An arginine stood at the head of a run of four valines, marking the β-strand at the center of the binding site. The target was a phosphoribosyltransferase domain-containing protein from Mesorhizobium sp., and its partner was a 65-residue minibinder. All complexes were modeled, and the binding outcomes were predicted from them rather than measured.

Target sequence: MLISHGSHIRGISSCKKGDALVQRIPSITSKGEQRLLLDRRAIPLLAGKRVVVVDDVVASGSSLKGSVELVRNAGAEVVGIGVIFTEARDWQETLGPDRALIHSLAHIPQFTPGKDGWKPIPETFL

Starting binder: GVLLIVEEDNKFYLAFMLEDGRIIEGKEVTEKDIEEAILWYAENSESGKIPPDREKAIEFVESLQ

Co-folded model of the target and the binder:
Amino acid sequence: MLISHGSHIRGISSCKKGDALVQRIPSITSKGEQRLLLDRRAIPLLAGKRVVVVDDVVASGSSLKGSVELVRNAGAEVVGIGVIFTEARDWQETLGPDRALIHSLAHIPQFTPGKDGWKPIPETFL
Amino acid sequence: GVLLIVEEDNKFYLAFMLEDGRIIEGKEVTEKDIEEAILWYAENSESGKIPPDREKAIEFVESLQ
């Protein structure tokens, strides 16, 4: 995140003037693959601490993987990943060993159009 | 974005990290506030869709007292 410092709510952390955090930023044209840029001023919030990452749904796992990597690169220990739903199975391979940190309330499969409405795809059940 | 629950020495902090890596800093919170944040997050997400927008996340974090 490359934003000037502000004088109000610090809901947006920024790095400016040589304080830019070293993170790889993939091309924006990449399909959903974007390396996060962390403001160095946000590192004290995370460094040396234990963090649970919470999201609502994990499906491919690419965005969540990036978030976990960023939190770890800031010096935190990711001790859990909470989601409301897991969708299908792709996230298992994407997250690799980190899939063991996933805690969910429910699972949903993917669906395909059927004769009388939507039909679940069997191989996307857990 | 994702919600971060941060713990150090039995103290808890909330933060919200946007998909571009920006972090909305929250305040130190109690365990009860964490339960409310999780419930809020669950109530404000759409089934199988993108998490709540940035403005709602800011409003929620600031409402914790």
């Amino acid at each position: 995140m490359l934003i000037s410092h502000g004088s109000h709510i610090r809901g947006i952390s920024s790095c400016k003037k040589g304080d830019a955090l070293v993170q790889r930023i993939p091309s924006i044209t990449s399909k959903g693959e974007q390396r996060l840029l962390l403001d160095r001023r946000a590192i004290p919030l995370l460094a040396g601490k234990r963090v649970v990452v919470v999201d609502d749904v994990v499906a491919s796992g690419s965005s969540l993987k990036g978030s976990v990597e960023l939190v770890r690169n800031a010096g935190a220990e990711v001790v859990g990943i909470g989601v409301i739903f897991t969708e299908a199975r792709d996230w298992q391979e994407t997250l690799g060993p980190d899939r063991a940190l996933i805690h969910s309330l429910a699972h949903i499969p993917q669906f395909t159009p059927g004769k009388d409405g939507w039909k679940p795809i069997p191989e996307t059940f857990l | 974005g994702v919600l971060l629950i941060v713990e150090e020495d039995n103290k808890f902090y909330l933060a919200f990290m946007l998909e571009d890596g920006r972090i909305i800093e929250g305040k130190e919170v109690t365990e009860k506030d964490i339960e409310e944040a999780i419930l809020w997050y669950a109530e404000n997400s759409e089934s199988g869709k993108i998490p709540p927008d940035r403005e709602k996340a800011i409003e929620f974090v600031e409402s914790l007292q």

The binder's first strand paired with that target strand, with L3, I5 and E7 making backbone hydrogen bonds to target V54, V52 and the arginine, R50, respectively. Binder M17 and I23 reached toward the neighboring helices, while binder Y41 lay against target V54, D55 and D56. Each round mutated the baseline, meaning the best design so far, and was judged against it.

In round 1, L3M+R22S was predicted to boost binding. Methionine kept leucine's backbone bond and packing with target V54, while serine, on the third strand, grazed target S13, S14 and C15 where arginine had lacked a steady partner. The binder shifted, bringing its L4 against target L46, its M17 against target L38, and its G21 into a backbone bond with target D39. This broader fit may explain the gain, though neither mutation was isolated. Both entered the baseline.

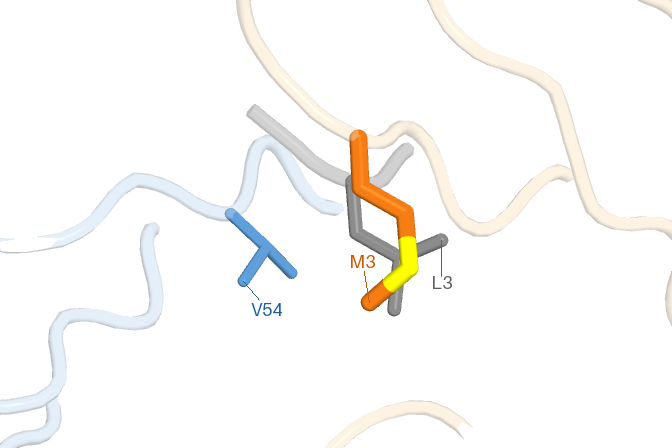
L3M beside target V54, with the old side chain gray, the new one orange and the target blue. Each close-up shows one of several predicted models, with close polar atoms joined by dashes; the text counts only contacts that most of the models share.

Round 2 tried E7Q+S22Q+I24R, which was predicted to diminish binding sharply. No reliable binding arrangement emerged. Binder E7 had formed a salt bridge with target R50, whereas binder S22 and I24 had made little or no contact. Losing that charge pair was a plausible, unproven cause.

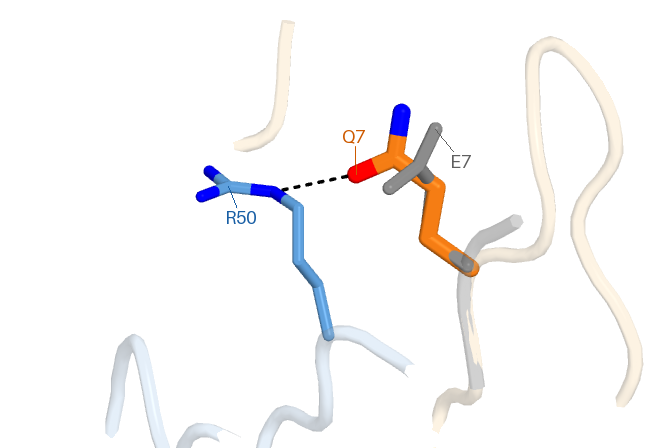
E7Q beside target R50.

M3D+M17Q+Y41F, in round 3, was predicted to diminish binding greatly, and the binder could not be placed with confidence. Its M3 had rested on target V54, and its second-strand M17 on target L38 and S67. Polar replacements probably suited these largely greasy surfaces poorly, since burying them means giving up bonds to water.

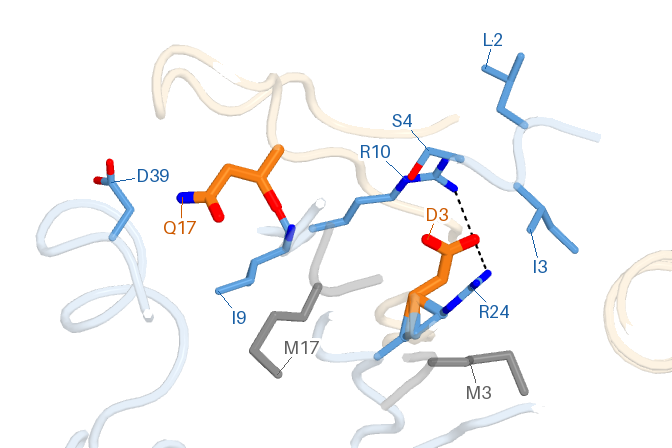
M3D+M17Q, with target residues including I9, R10 and D39.

Round 4's L4Y+M17V+K27P+I50T was predicted to diminish binding severely. Binder L4 had nestled among target L46, V51, V53 and V71, but the variant gave no dependable complex. Tyrosine may have crowded that patch, valine may have lacked methionine's reach, and proline may have disturbed the binder's third strand.

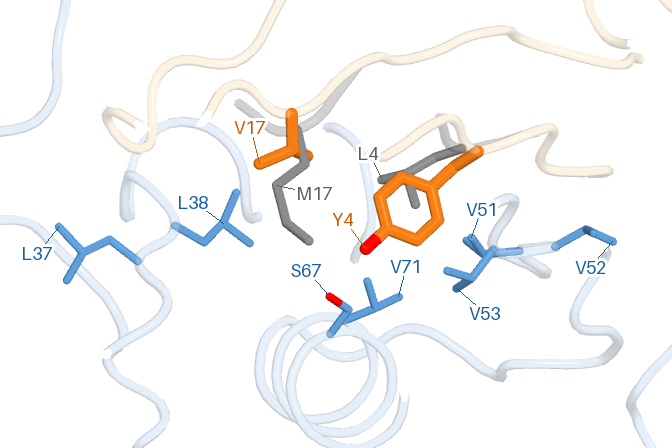
L4Y+M17V laid onto the earlier pose, near target L38, V51, V53, S67 and V71.

With Y41F+E62D in round 5, predicted binding was essentially unchanged. In the binder's helices, phenylalanine still covered target V54, D55 and D56, and aspartate preserved glutamate's salt bridge to target R10 while losing its packing on target I9. The tyrosine hydroxyl therefore seemed dispensable. Neither mutation was kept.

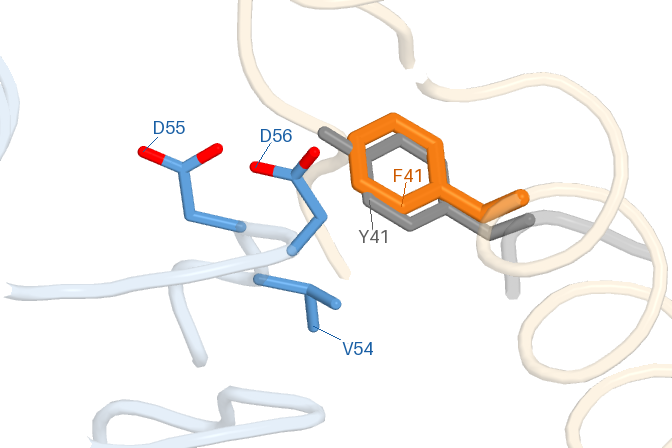
Y41F beside target V54, D55 and D56.

Round 6 brought I5Q+K27M+V61A, predicted to diminish binding steeply. Binder I5 had leaned on target V54, and binder V61, in the second helix, on target I9. The new contacts were too uncertain to read, but making one hydrophobic side chain polar and shortening another probably removed useful packing.

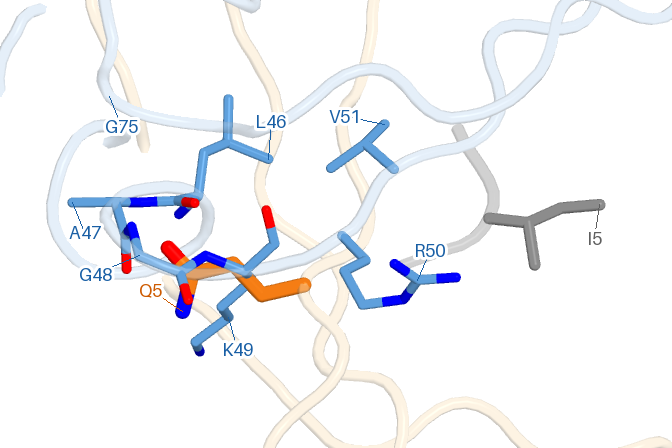
I5Q laid onto the earlier pose, near target K49, R50 and V51.

L4Y stood alone in round 7 and was predicted to diminish binding drastically. Replacing the leucine that had fitted among target L46, V51, V53 and V71 was enough to leave no trustworthy placement. That patch apparently could not accommodate a large ring with a polar tip, which could also account for round 4.

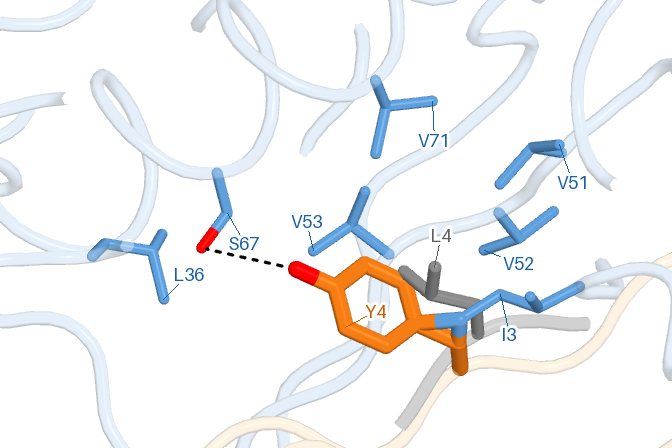
L4Y, with target residues including V51, V53 and V71.

In round 8, I5L+G21S+E25T was predicted to diminish binding. Leucine held the backbone bond to target V52 but lost isoleucine's packing on target V54, and nearby binder V2 and L4 also shed contacts. Serine added contacts with target C15 and L37, and threonine stayed on target L45. The loosened first strand suggested that β-branched isoleucine, a good strand former, fitted better than its isomer.

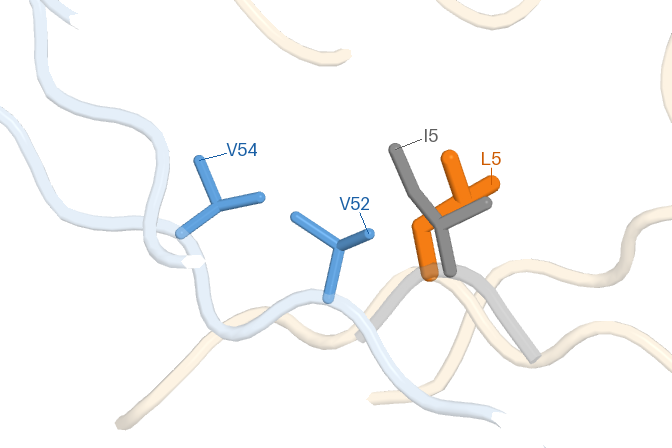
I5L beside target V52 and V54.

Round 9's E8Q+E25D left predicted binding about level and was not retained. Glutamine still lay against target K49 without the salt bridge, while aspartate kept contact with target L45 and added target I9. The charge pair with target K49 thus appeared to matter little.

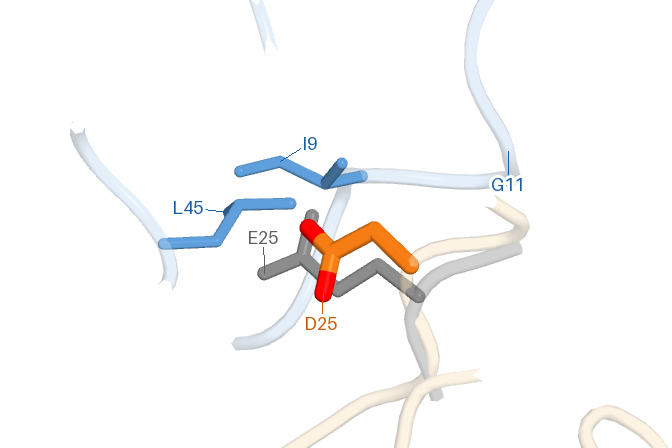
E25D near target I9, G11 and L45.

I23Y+E25R+Y41Q+A42L, in round 10, was predicted to diminish binding heavily. On the binder's third strand, I23 had touched target I12, A42 and L45, and E25 had shared that leucine. In its first helix, Y41 had covered the end of the target strand and A42 had met target I84. With both flanks altered and no credible complex, blame could not be assigned.

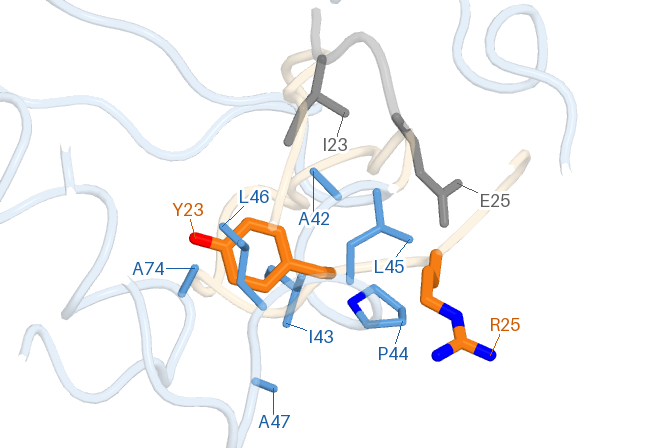
I23Y+E25R laid onto the earlier pose, near target A42, L45 and L46.

Round 11 tested K27R+A42G+I50Q, which was predicted to diminish binding. Glycine only brushed target I84, where alanine had packed, and the other two positions lost faint contacts. New bonds between binder E25 and target R10 did not make up the difference. Removing alanine's methyl group may have cost both packing and helix stability.

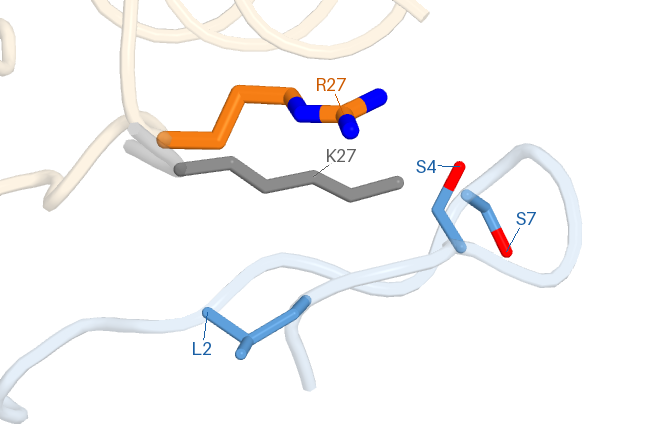
K27R, with target L2, S4 and S7.

For round 12, L4F+I23M+E25V was predicted to diminish binding. Phenylalanine kept the target valines but lost target L46, methionine traded target I12 and A42 for L38 and L46, and valine gained a backbone bond to target R10. Binder V2 also lost its packing on target V53 and D55. A ring at binder position 4 may again have unsettled the paired strands.

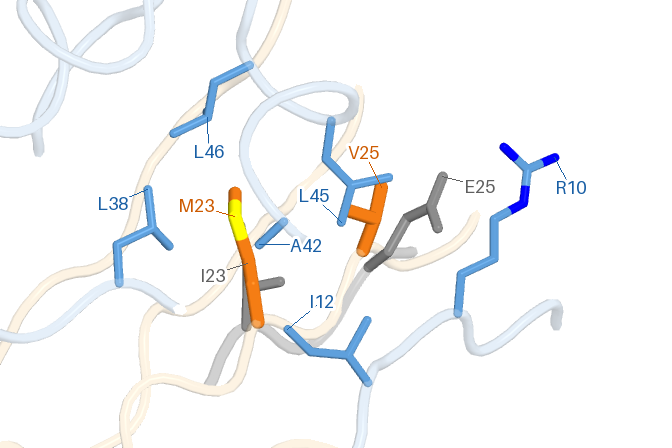
I23M+E25V, with target residues including R10, L38, L45 and L46.

E8D, in round 13, made no appreciable difference to predicted binding. The shorter acid retained both the packing and the salt bridge with target K49, suggesting a tolerant position. The baseline remained the design from round 1.

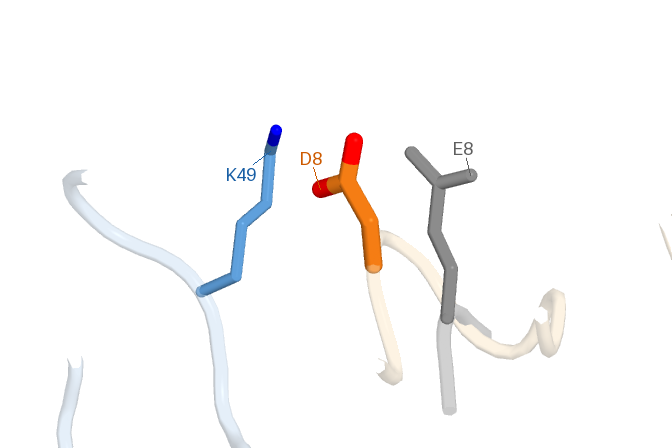
E8D beside target K49.

Round 14 introduced G26Y, which was predicted to boost binding. Glycine, on the third strand, had merely skimmed target I9. Tyrosine lay against target L45 and hydrogen-bonded to that residue's backbone and to target K49. A ring with a polar tip seemed well matched to this boundary between greasy and polar surfaces. The binder shifted, bringing its M17 onto target V71 and its I23 onto target L46, while giving up contacts including the backbone bond to target D39. G26Y joined the baseline.

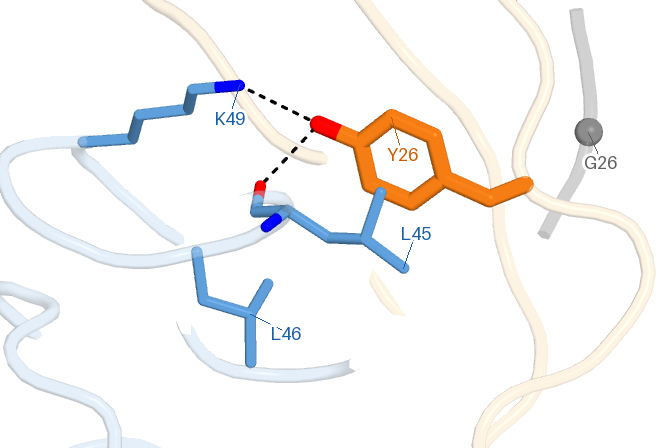
G26Y near target L45, L46 and K49, with the old binder laid onto the new pose.

Predicted binding held steady with D20Q in round 15. The pose moved, and this loop residue went from grazing target L37 to resting against it. The added contact apparently brought no net benefit, and the mutation was set aside.

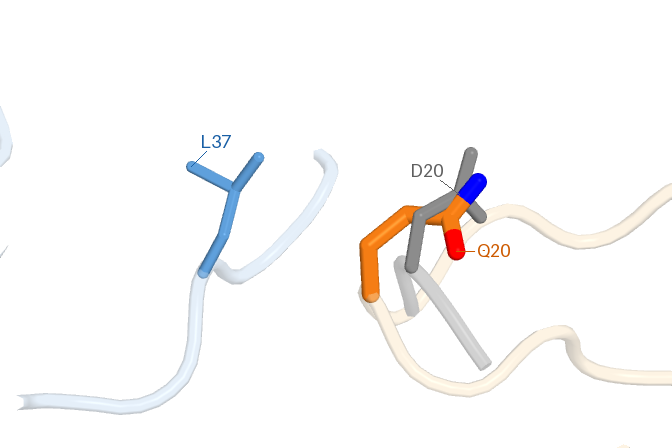
D20Q beside target L37, with the old binder laid onto the new pose.

In round 16, V6D+E19M+I23K+P51W was predicted to diminish binding greatly, leaving no convincing placement. Binder V6 had contacted target K49 and V51, and binder I23 had sat on target A42, L45 and L46, while the other two positions had scarcely engaged. Putting charges into two hydrophobic contacts was the likeliest explanation.

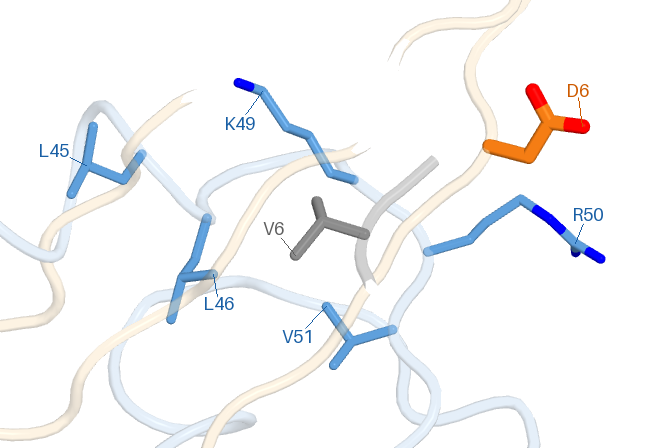
V6D laid onto the earlier pose, near target K49, R50 and V51.

Round 17 combined V2N+E8D+D20Q+S22R and was predicted to boost binding. Where valine had simply touched target V53, D55 and S67, asparagine stayed on V53 and hydrogen-bonded to D55, S67 and the target V54 backbone. In the shifted pose, binder Q20 made a backbone bond to target D39, binder R22 brushed target D39 and R41, and binder D8 remained on target K49. E8D and D20Q had each been neutral alone, so asparagine's match to its polar neighbors was an attractive explanation, though it was never isolated. All four were carried forward.

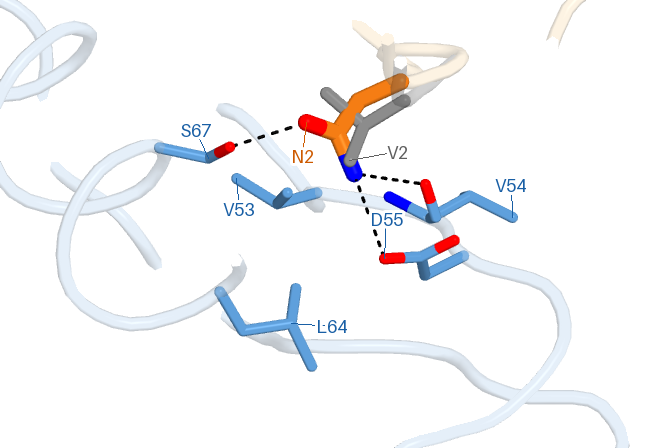
V2N among target V53, V54, D55, L64 and S67.

E46L+I50K+I58E, in round 18, was predicted to boost binding and became the baseline. In a binder loop, glutamate had hovered near target D56, whereas leucine settled against target F85. Positions 50 and 58 of the binder had no stable contacts before or after. The pose shifted, parting binder I23 from target L46 and breaking a hydrogen bond between binder S47 and target D56. Exchanging a like-charge neighbor for hydrophobic packing plausibly helped, but indirect effects of the other mutations could not be excluded.

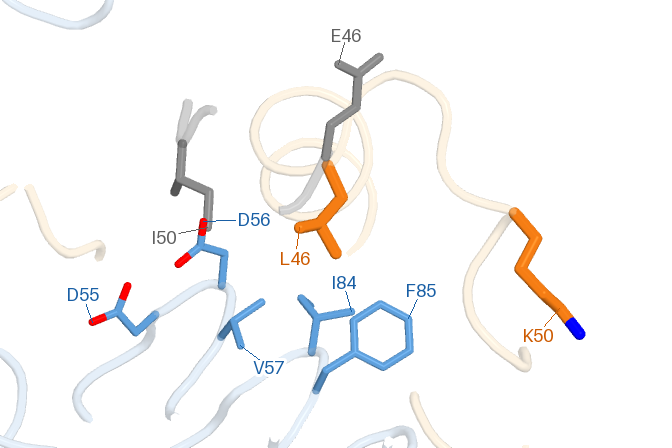
E46L+I50K, with target D55, D56, V57, I84 and F85.

That design was the best overall and was predicted to bind far better than the start. It carried V2N+L3M+E8D+D20Q+R22 restored by way of serine, along with G26Y+E46L+I50K+I58E.

Final binder: GNMLIVEDDNKFYLAFMLEQGRIIEYKEVTEKDIEEAILWYAENSLSGKKPPDREKAEEFVESLQ

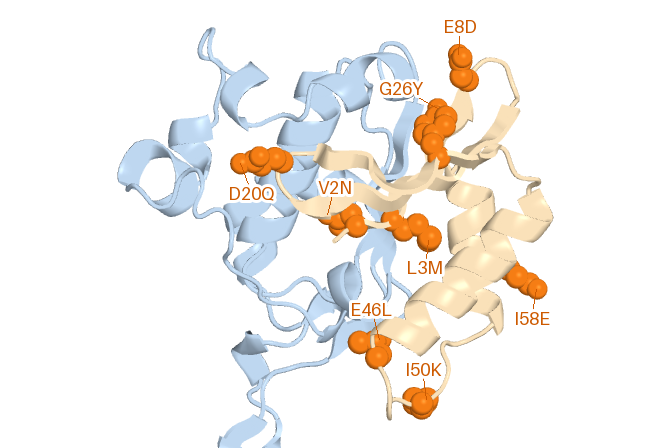
The final complex, with the target pale blue, the binder pale orange and side chains that differ from the start as orange spheres.

Overall, the predictions favored a binder strand paired with target R50 through V54. Along that binder strand, they favored a hydrogen-bonding asparagine at 2, hydrophobic side chains at 3 and 6, leucine at 4, isoleucine at 5 and an acid at 7 facing target R50, while position 8 was forgiving. Around it, the preferred binder had methionine at 17 and isoleucine at 23 against the target helices, tyrosine at 26 spanning target L45 and K49, an aromatic ring at 41, alanine at 42 against target I84, and leucine at 46 against target F85.

The predictions disfavored aromatic rings at binder position 4, polar or charged replacements at 3, 5, 6, 17 and 23, and loss of the acid at 7. The preferences for leucine at 4 and tyrosine at 26 rested on single mutations, while most others were inferred from combined changes and deserved more caution.